The target is the stage III sporulation protein SpoAB from Sporomusaceae, possibly only one domain of it.

Target sequence: MWLKLTGSVLIVAAGSLFGFELAKRYIERPKQIRQLMNGIRSLQSYIHYAAMPLSEAFSQAARGVAAPVSDLLTATGAIMQKDTYLTPQEAITLAVKEMRCRLALNKAEVDDLILFAANLGFMNREEQQKYCGMILSQLEKYEQEALKVKEQNVTMYRYLGVCGGLTLVILIL

Starting binder, a 65-residue minibinder: SEEKKKKLEELLDFAEYFFYVLIKYVVKDEGLMDDDEIDDFVDEMMDEDSPIYKIMVIGMEFVLN

This is the structural model for those sequences.
Amino acid sequence: MWLKLTGSVLIVAAGSLFGFELAKRYIERPKQIRQLMNGIRSLQSYIHYAAMPLSEAFSQAARGVAAPVSDLLTATGAIMQKDTYLTPQEAITLAVKEMRCRLALNKAEVDDLILFAANLGFMNREEQQKYCGMILSQLEKYEQEALKVKEQNVTMYRYLGVCGGLTLVILIL
Amino acid sequence: SEEKKKKLEELLDFAEYFFYVLIKYVVKDEGLMDDDEIDDFVDEMMDEDSPIYKIMVIGMEFVLN
Repeated sequence: MWLKLTGSVLIVAAGSLFGFELAKRYIERPKQIRQLMNGIRSLQSYIHYAAMPLSEAFSQAARGVAAPVSDLLTATGAIMQKDTYLTPQEAITLAVKEMRCRLALNKAEVDDLILFAANLGFMNREEQQKYCGMILSQLEKYEQEALKVKEQNVTMYRYLGVCGGLTLVILIL
Repeated sequence: SEEKKKKLEELLDFAEYFFYVLIKYVVKDEGLMDDDEIDDFVDEMMDEDSPIYKIMVIGMEFVLN
């Protein structure tokens, strides 16, 4: 009696953890987009107002955001410092490729970072501010879409885990 | 006990398939995860080193006893 009850509770707990892990993937995506936005704001500030070299700006911006976005920015800065003739686009692409499994960012968000970095040297101060604002606005749109997907699905995935575990117990018994 | 181990393995395989099917139908190709990502996620969660797998095994052993 007690063993079957204890076993059933453990199976439901495993199912619930499964549902929470699935929901975690959707929870992390809007967080990582927001951290990327914060990183870009820091980059703009360091490059524009502090006249900081780009490789150093990436390293400093990484200190203000959470992993794994901080690791992406740090890797990008390190790559640019090691190979000074690589474009920022090439450096970001290499860093993303190295870290792809740890990122919940889609290609669209990575492309926005690349676009920001690629156009820094071709714009005056006013154009850079407008362009940065446009990129941040686009990333905010992606964040809002990811929050909507999270809000619509996280509760469902948690219930999926709990209900799946309960169903599995019923099928085994 | 060899038969009990075989039944346990069959139940774990069933649980993996059950969760894979359940996720696939709930997600319904809304672009959140493709089939390969669902496969990878379920394989990771049901890996022998996973805490979820370990808890599931202990639970099934208790129910089968």

The structures and outcomes below are all computed, not measured, so real binding may differ from what the model predicts.

### L32I, M45R, M60A

The starting design is the first parent. In its binder, Leu32 sits in the loop after helix 1 and rests on target Tyr26. Met45, in helix 2, covers target Phe18 and Glu21. Met60, in helix 3, touches target Ile11 and Ile172. For the L32I, M45R, M60A variant, predicted affinity for the target stays about level with the parent, so the parent is kept. Ile32 holds on to Tyr26, and Arg45 keeps Phe18 while forming a salt bridge with Glu21. Ala60 is left with only marginal contact. The new charge pair may offset the lost methionine bulk.

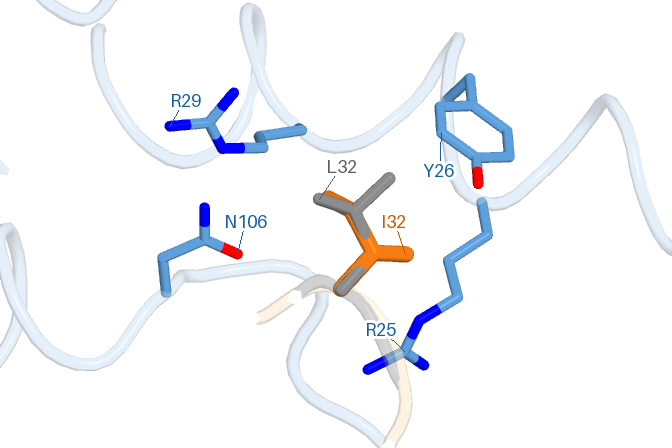
Close-up of L32I, with the old side chain in gray, the new one in orange and target residues Arg25, Tyr26, Arg29 and Asn106 in blue; the old binder is laid onto the new pose. Throughout, dashed lines are the polar contacts of just the one model drawn; some don't hold up in repeat predictions, and the text doesn't count them.

### L11E, L32E, F41Y, M56Q

Four binder positions change. Leu11 in helix 1 touches target Ile172, and Leu32 in the loop touches Tyr26. Phe41 in helix 2 covers Phe18, Glu21 and Leu22, and Met56 in helix 3 covers Ile11, Ala14 and Leu168. In this variant, the binder's predicted hold on the target is far weaker, and the parent stays. The model settles on no reliable placement, so there are no new contacts to interpret. A likely factor is the cost of burying charge or polarity where the target is largely greasy, though the edits cannot be separated.

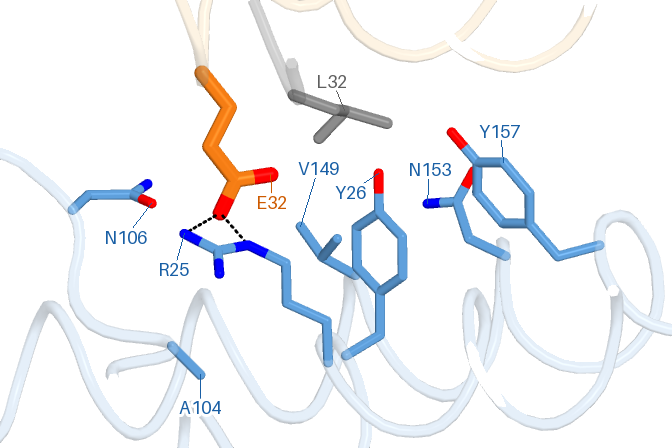
Close-up of L32E, with target residues Arg25, Tyr26, Ala104, Asn106, Val149, Asn153 and Tyr157.

### L22F, F62S, N65F

Binder Leu22, in helix 1, rests on target Leu160. Phe62, near the end of helix 3, covers Leu3, Thr6, Gly7 and Leu10, and Asn65 at the chain's end touches Leu3. The L22F, F62S, N65F substitution reduces predicted affinity for the target, and the parent stays. Phe22 and Phe65 keep the contacts of the residues they replace, but Ser62 reaches only Leu3. The probable cause is the loss of the large ring at position 62, which the added ring at 65 does not replace.

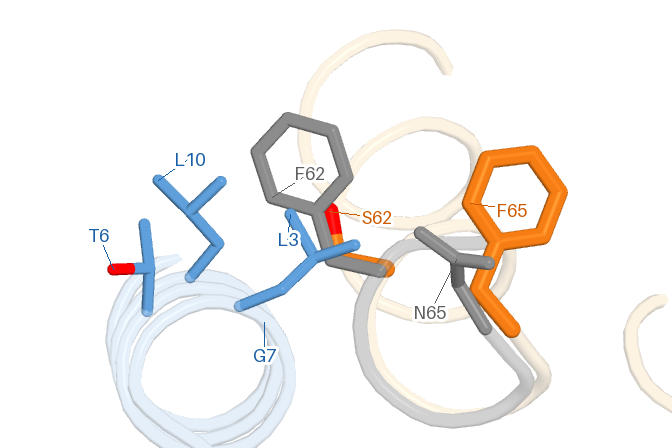
Close-up of F62S and N65F beside target residues Leu3, Thr6, Gly7 and Leu10.

### F14I, A15P, F19W, I55V

Three edits fall on helix 1 of the binder. Phe14 lies against target Leu168 and Leu171, Ala15 against Leu168, and Phe19 against Phe18, Gly164 and Leu168. The fourth is in helix 3, where Ile55 meets Leu10 and Ala14. Model output for this design: impaired binding to the target, so the parent stays. Trp19 gains Gly15 and Gly161, and Val55 keeps both its contacts. Ile14 and Pro15, however, have only a slight brush with Leu168, and the unedited Leu11 loses Ile172. Proline fits poorly inside a helix, which may disturb this stretch.

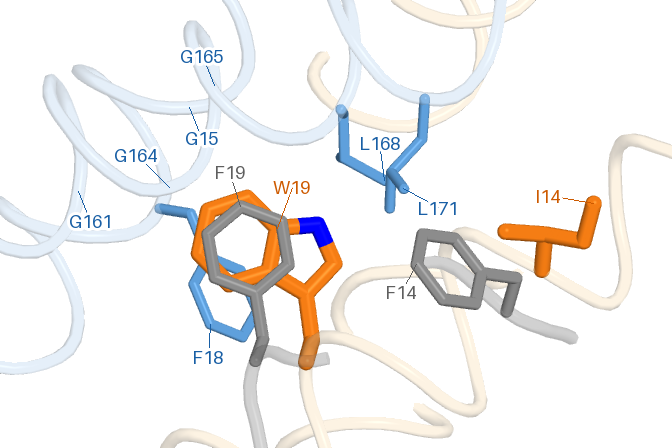
Close-up of F19W and F14I, with target residues Gly15, Phe18, Gly161, Gly164, Gly165, Leu168 and Leu171.

### V27T, L32F, V63L

Binder Val27, late in helix 1, touches target Tyr157. Leu32 in the loop touches Tyr26, and Val63 at the end of helix 3 touches Gly7. Together, V27T, L32F and V63L make predicted binding plainly stronger, and all three carry forward into a new parent. Thr27 keeps Tyr157. Phe32 spans Arg25, Tyr26 and Arg29, while Leu63 reaches Lys4, Gly7, Ile11 and Ile172. Larger nonpolar side chains at 32 and 63 probably cover more of the target, though the three edits are not tested apart.

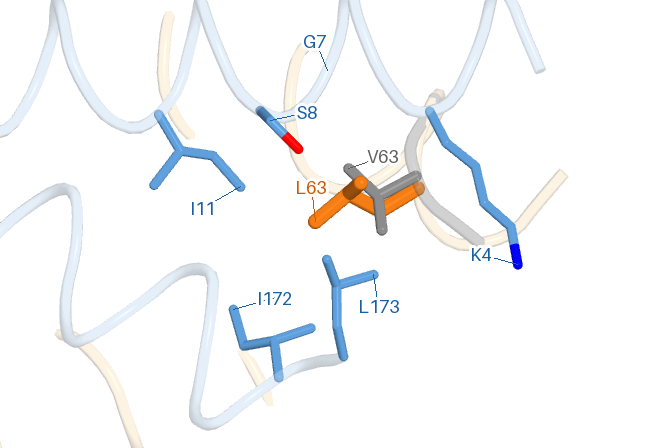
Close-up of V63L, with target residues Lys4, Gly7, Ser8, Ile11, Ile172 and Leu173.

### A15D, F19Y, M33F

In the new parent, binder Ala15 still meets target Leu168. Phe19 lies against Gly15, Phe18 and Gly164, and Met33 in the loop lies on Arg25. For the A15D, F19Y, M33F variant, predicted affinity relative to the parent falls, and the parent stays. Asp15 remains beside Leu168, Tyr19 keeps only Phe18, and Phe33 adds Leu22 to Arg25. The unedited Phe18 of the binder also loses target Leu171. A charged Asp against a leucine is a poor match and may account for part of the drop.

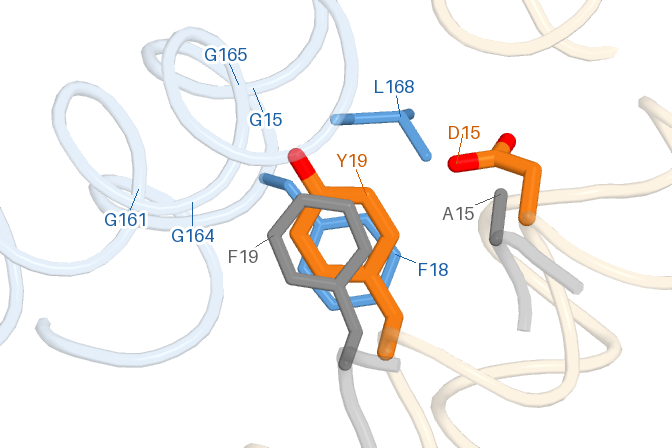
Close-up of F19Y and A15D, with target residues Gly15, Phe18, Gly161, Gly164, Gly165 and Leu168.

### F18V, F19L, E30Q, M33V

Binder Phe18, in the middle of helix 1, covers target Gly164, Thr167, Leu168 and Leu171, and its neighbor Phe19 covers Gly15, Phe18 and Gly164. In the loop, Glu30 hydrogen-bonds to Tyr26, Asn153 and Tyr157, and Met33 lies on Arg25. In this variant, the binder's predicted hold on the target is far weaker, so the parent stays. Val18 has no lasting contact and Leu19 keeps only Phe18. Gln30 loses all three hydrogen bonds, its backbone bonding to Asn106 instead, and Val33 moves to Asn106 and Lys107. Helix 1 probably suffers from losing two aromatic rings at once.

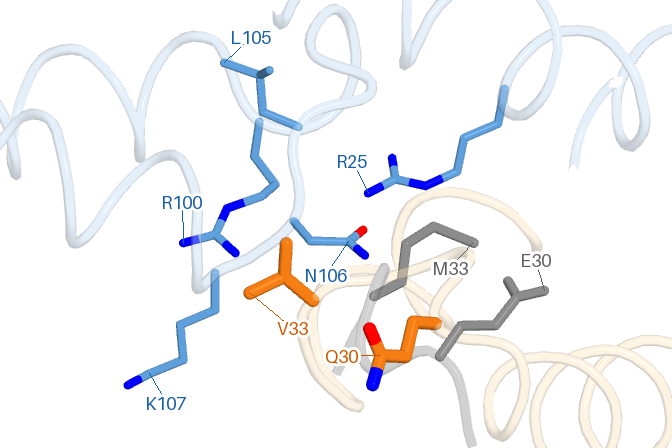
Close-up of E30Q and M33V, with target residues Arg25, Arg100, Leu105, Asn106 and Lys107; the old binder is laid onto the new pose.

### L22Q, V26A, E30Y, G59E

On helix 1 of the binder, Leu22 touches target Leu160 and Val26 touches Tyr157 and Leu160. Glu30 makes its three loop hydrogen bonds, and Gly59 in helix 3 passes close to Gly7, Leu10 and Ile11. The combined substitution greatly reduces predicted affinity for the target, and the parent stays. With no dependable pose, the contacts cannot assign blame. One plausible contributor is Glu59, which puts bulk and charge where the parent has only a glycine.

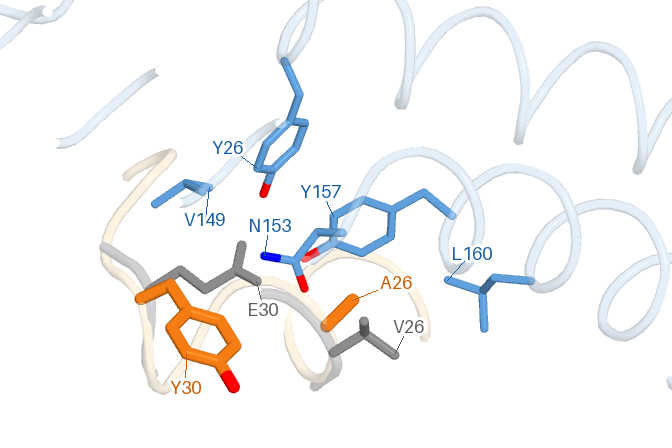
Close-up of E30Y and V26A, with target residues Tyr26, Val149, Asn153, Tyr157 and Leu160; the variant is laid onto the earlier design's pose.

### F18H, E30D, F32A

These edits revisit binder Phe18 on Gly164, Thr167, Leu168 and Leu171, Glu30 with its three hydrogen bonds, and Phe32 on Arg25, Tyr26 and Arg29. Model output for this design: essentially unaltered binding to the target, so the parent stays. His18 keeps Thr167 and Leu168 and hydrogen-bonds to the backbone of Gly164. Asp30 keeps its bonds to Tyr26 and Tyr157, while Ala32 retains only Tyr26. The polar contacts that remain or form may compensate for the lost aromatic surface.

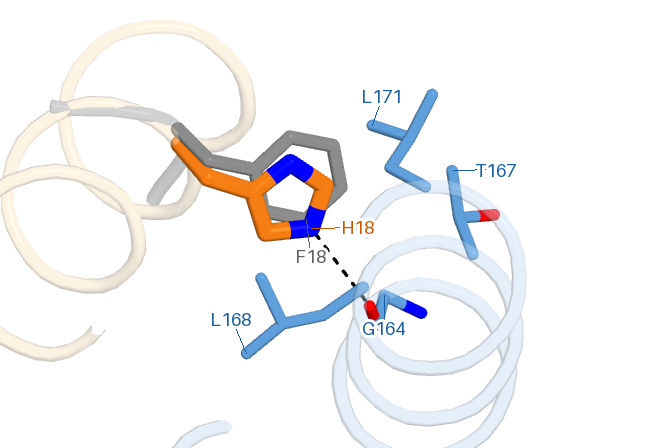
Close-up of F18H, with target residues Gly164, Thr167, Leu168 and Leu171.

### F32H, F41I, I55W, F62I

Binder Phe32 covers target Arg25, Tyr26 and Arg29, and Phe41 in helix 2 covers Phe18, Glu21, Leu22 and Arg25. In helix 3, Ile55 meets Leu10 and Ala14, and Phe62 meets Leu3, Thr6, Gly7 and Leu10. This set of edits makes predicted binding weaker, and the parent stays. His32 turns to Arg100, including a hydrogen bond to its backbone. Trp55 gains Ala13 and Leu17, but Ile41 is left with a faint touch on Cys101 and Ile62 keeps only Leu3 and Gly7. Replacing two phenylalanines with smaller isoleucines likely uncovers more than the tryptophan recovers.

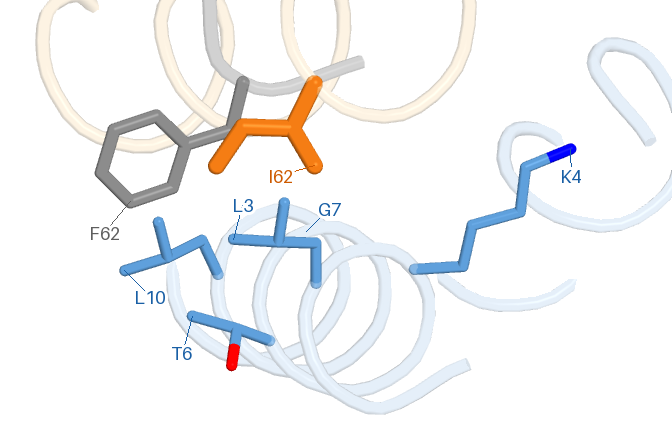
Close-up of F62I, with target residues Leu3, Lys4, Thr6, Gly7 and Leu10.

### T27W, F32L, L63H

Binder Thr27 touches target Tyr157, Phe32 covers Arg25, Tyr26 and Arg29, and Leu63 covers Lys4, Gly7, Ile11 and Ile172. For the T27W, F32L, L63H variant, predicted affinity falls far below the parent, which stays. Trp27 adds Leu22, Leu32 retreats to Tyr26, and His63 keeps only Lys4 and Ile172. Nearby, Phe19, Ile23 and Val26 each lose a target contact. A polar histidine probably suits the patch around Ile11 less well than leucine does, but the edits are not separated.

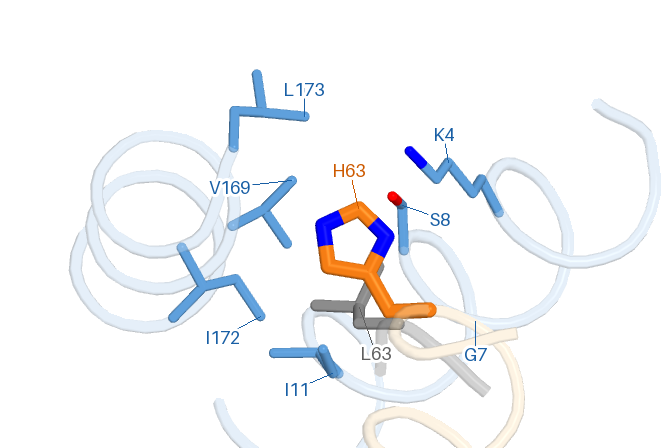
Close-up of L63H, with target residues Lys4, Gly7, Ser8, Ile11, Val169, Ile172 and Leu173.

### L22Q, V26A, F32Y, D40I

Binder Leu22 rests on target Leu160, Val26 on Tyr157 and Leu160, and Phe32 on Arg25, Tyr26 and Arg29. Asp40, in helix 2, forms a salt bridge with Arg100. In this variant, the binder's predicted hold on the target is plainly stronger, and all four edits carry forward into a new parent. Gln22 stays on Leu160 and hydrogen-bonds to its backbone, while Ala26 makes only light contact. Tyr32 keeps its predecessor's contacts, adds Ala104 and Asn106, and hydrogen-bonds to Arg25 and the backbone of Ala104. Ile40 lies on Arg100 without the salt bridge. Tyrosine's pairing of a ring with a hydroxyl is a likely source of the gain.

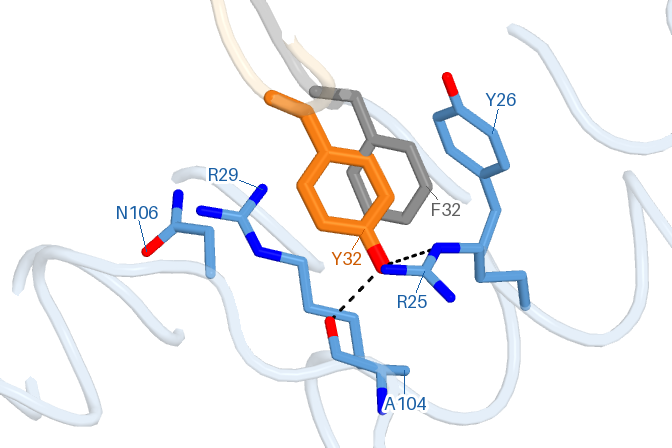
Close-up of F32Y, with target residues Arg25, Tyr26, Arg29, Ala104 and Asn106.

### A15V, Y32F, E37S, I58L

Binder Ala15 meets target Leu168, and Tyr32 has the wide set of contacts just described. Glu37 in helix 2 skims Arg100, Asn106 and Lys107, and Ile58 in helix 3 touches Leu10. The combined substitution greatly reduces predicted affinity for the target, and the parent stays. Val15 and Leu58 keep their contacts, and Ser37 still only grazes the target. Phe32 loses Ala104 and both side-chain hydrogen bonds, though its backbone now bonds to Asn106. The missing hydroxyl probably matters, but the contacts do not fully explain so large a drop.

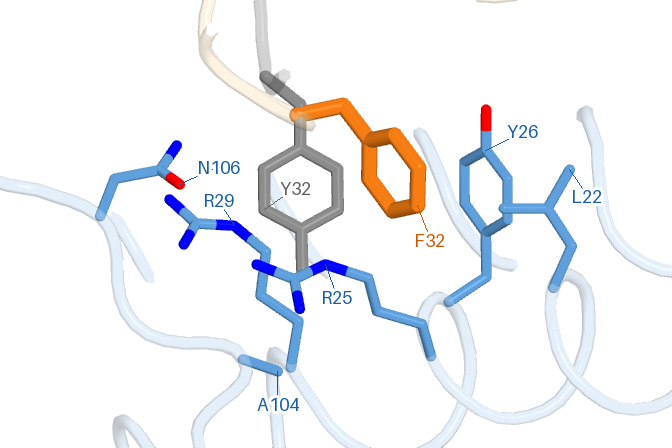
Close-up of Y32F, with target residues Leu22, Arg25, Tyr26, Arg29, Ala104 and Asn106.

### F19W, Q22Y, E44Y

Binder Phe19 lies against target Gly15, Phe18 and Leu168. Gln22 holds Leu160 by contact and a backbone-directed hydrogen bond, and Glu44 in helix 2 touches Cys101. Model output for this design: impaired binding to the target, so the parent stays. Trp19 gains Gly164 and Gly165 but loses Leu168. Tyr22 adds Gly164, and Tyr44 finds no stable partner. Elsewhere, Tyr32 loses its hydrogen bond to Arg25. The larger side chains may gain local contact at the expense of the fit elsewhere.

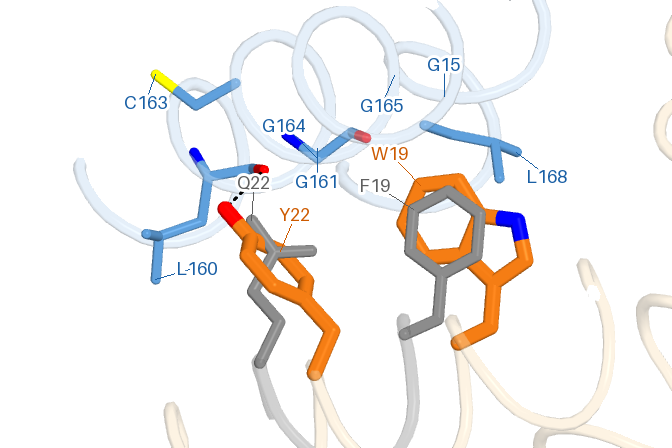
Close-up of F19W and Q22Y, with target residues Gly15, Leu160, Gly161, Cys163, Gly164, Gly165 and Leu168.

### F14Y, A15G, M60L

Binder Phe14 covers target Leu168 and Leu171, Ala15 meets Leu168, and Met60 lightly touches Ile11, Leu168 and Ile172. These edits make predicted binding much weaker, and the parent stays. Leu60 settles on Ile11, but Tyr14 has no steady contact and Gly15 hardly any. Farther away, Tyr32 loses Ala104. Tyrosine's polar hydroxyl is probably unwelcome beside two leucines, although glycine's tendency to loosen a helix could contribute too.

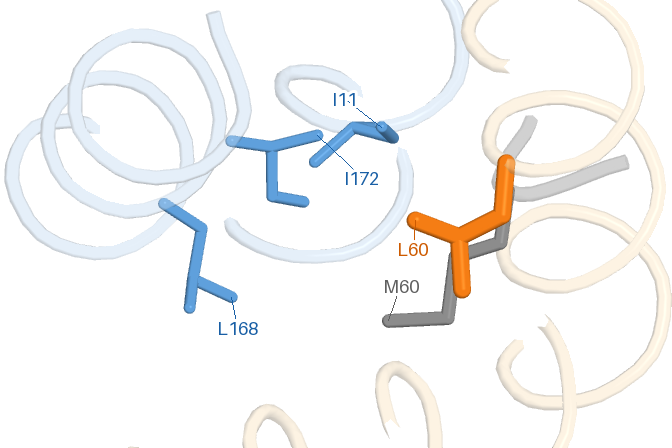
Close-up of M60L, with target residues Ile11, Leu168 and Ile172.

### Q22A, E37D, F41I, E44Q

Binder Gln22 holds target Leu160, Glu37 skims Arg100, Asn106 and Lys107, Phe41 covers Phe18, Glu21 and Leu22, and Glu44 touches Cys101. For this variant, predicted affinity falls far below the parent, which stays. The whole pose shifts. Asp37 gains a salt bridge with Arg100 and touches Cys101, and Ala22 moves to Phe18, but Ile41 and Gln44 make no lasting contact. Phe14 and Ala15 both lose Leu168. Losing the ring at 41 is a plausible cause, and the new charge pair does not make up for the combined losses.

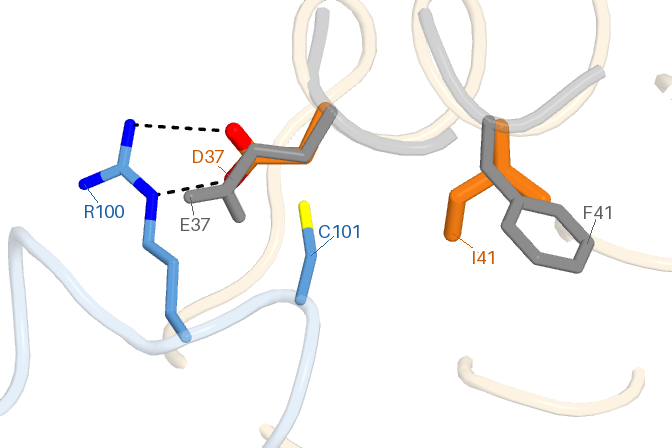
Close-up of E37D and F41I, with target residues Arg100 and Cys101; the old binder is laid onto the new pose.

### What this target wants from a binder

The best design is the parent formed by L22Q, V26A, F32Y and D40I on top of V27T, L32F and V63L. It is predicted to bind far better than the start.

Final binder sequence: SEEKKKKLEELLDFAEYFFYVQIKYATKDEGYMDDDEIDIFVDEMMDEDSPIYKIMVIGMEFLLN

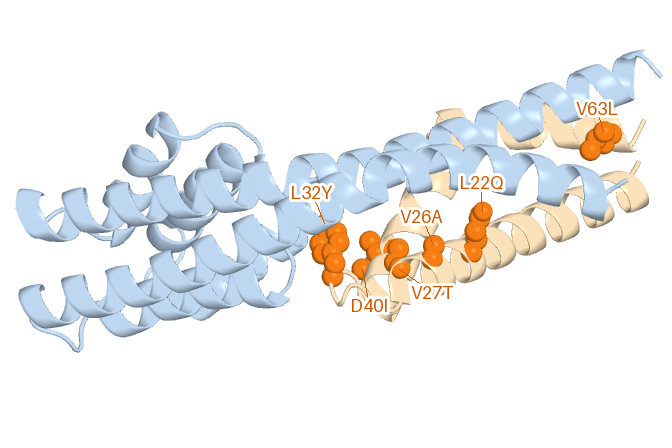
The whole final complex, with the target in pale blue, the binder in pale orange and the side chains that differ from the start shown as orange spheres.

The predictions favor a greasy helix 1 against the target's Leu160 to Ile172 stretch. Phe14 and Phe19 are best left alone, since every replacement tried there sits in a weaker design. Position 18 tolerates histidine in one level design, but valine appears in a much weaker one. Ala15 seems to need to stay small without becoming glycine: proline, aspartate, valine and glycine all appear in losing sets.

In the loop, position 32 favors an aromatic ring with a hydroxyl, near Arg25, Tyr26 and Ala104. Position 30 favors a carboxylate: aspartate holds level, while glutamine and tyrosine appear in much weaker designs. On helix 2, Phe41 looks important over Phe18 and Leu22, and Ile40 suits the side of Arg100. On helix 3, Phe62 and Leu63 cover the patch from Leu3 to Ile11, where smaller or polar replacements accompany losses.

The main things to avoid are charge on the greasy faces, helix-disrupting residues in helix 1, and extra bulk that gains one contact while loosening others. Most edits were tested in groups, so these remain leanings of the model, not isolated effects.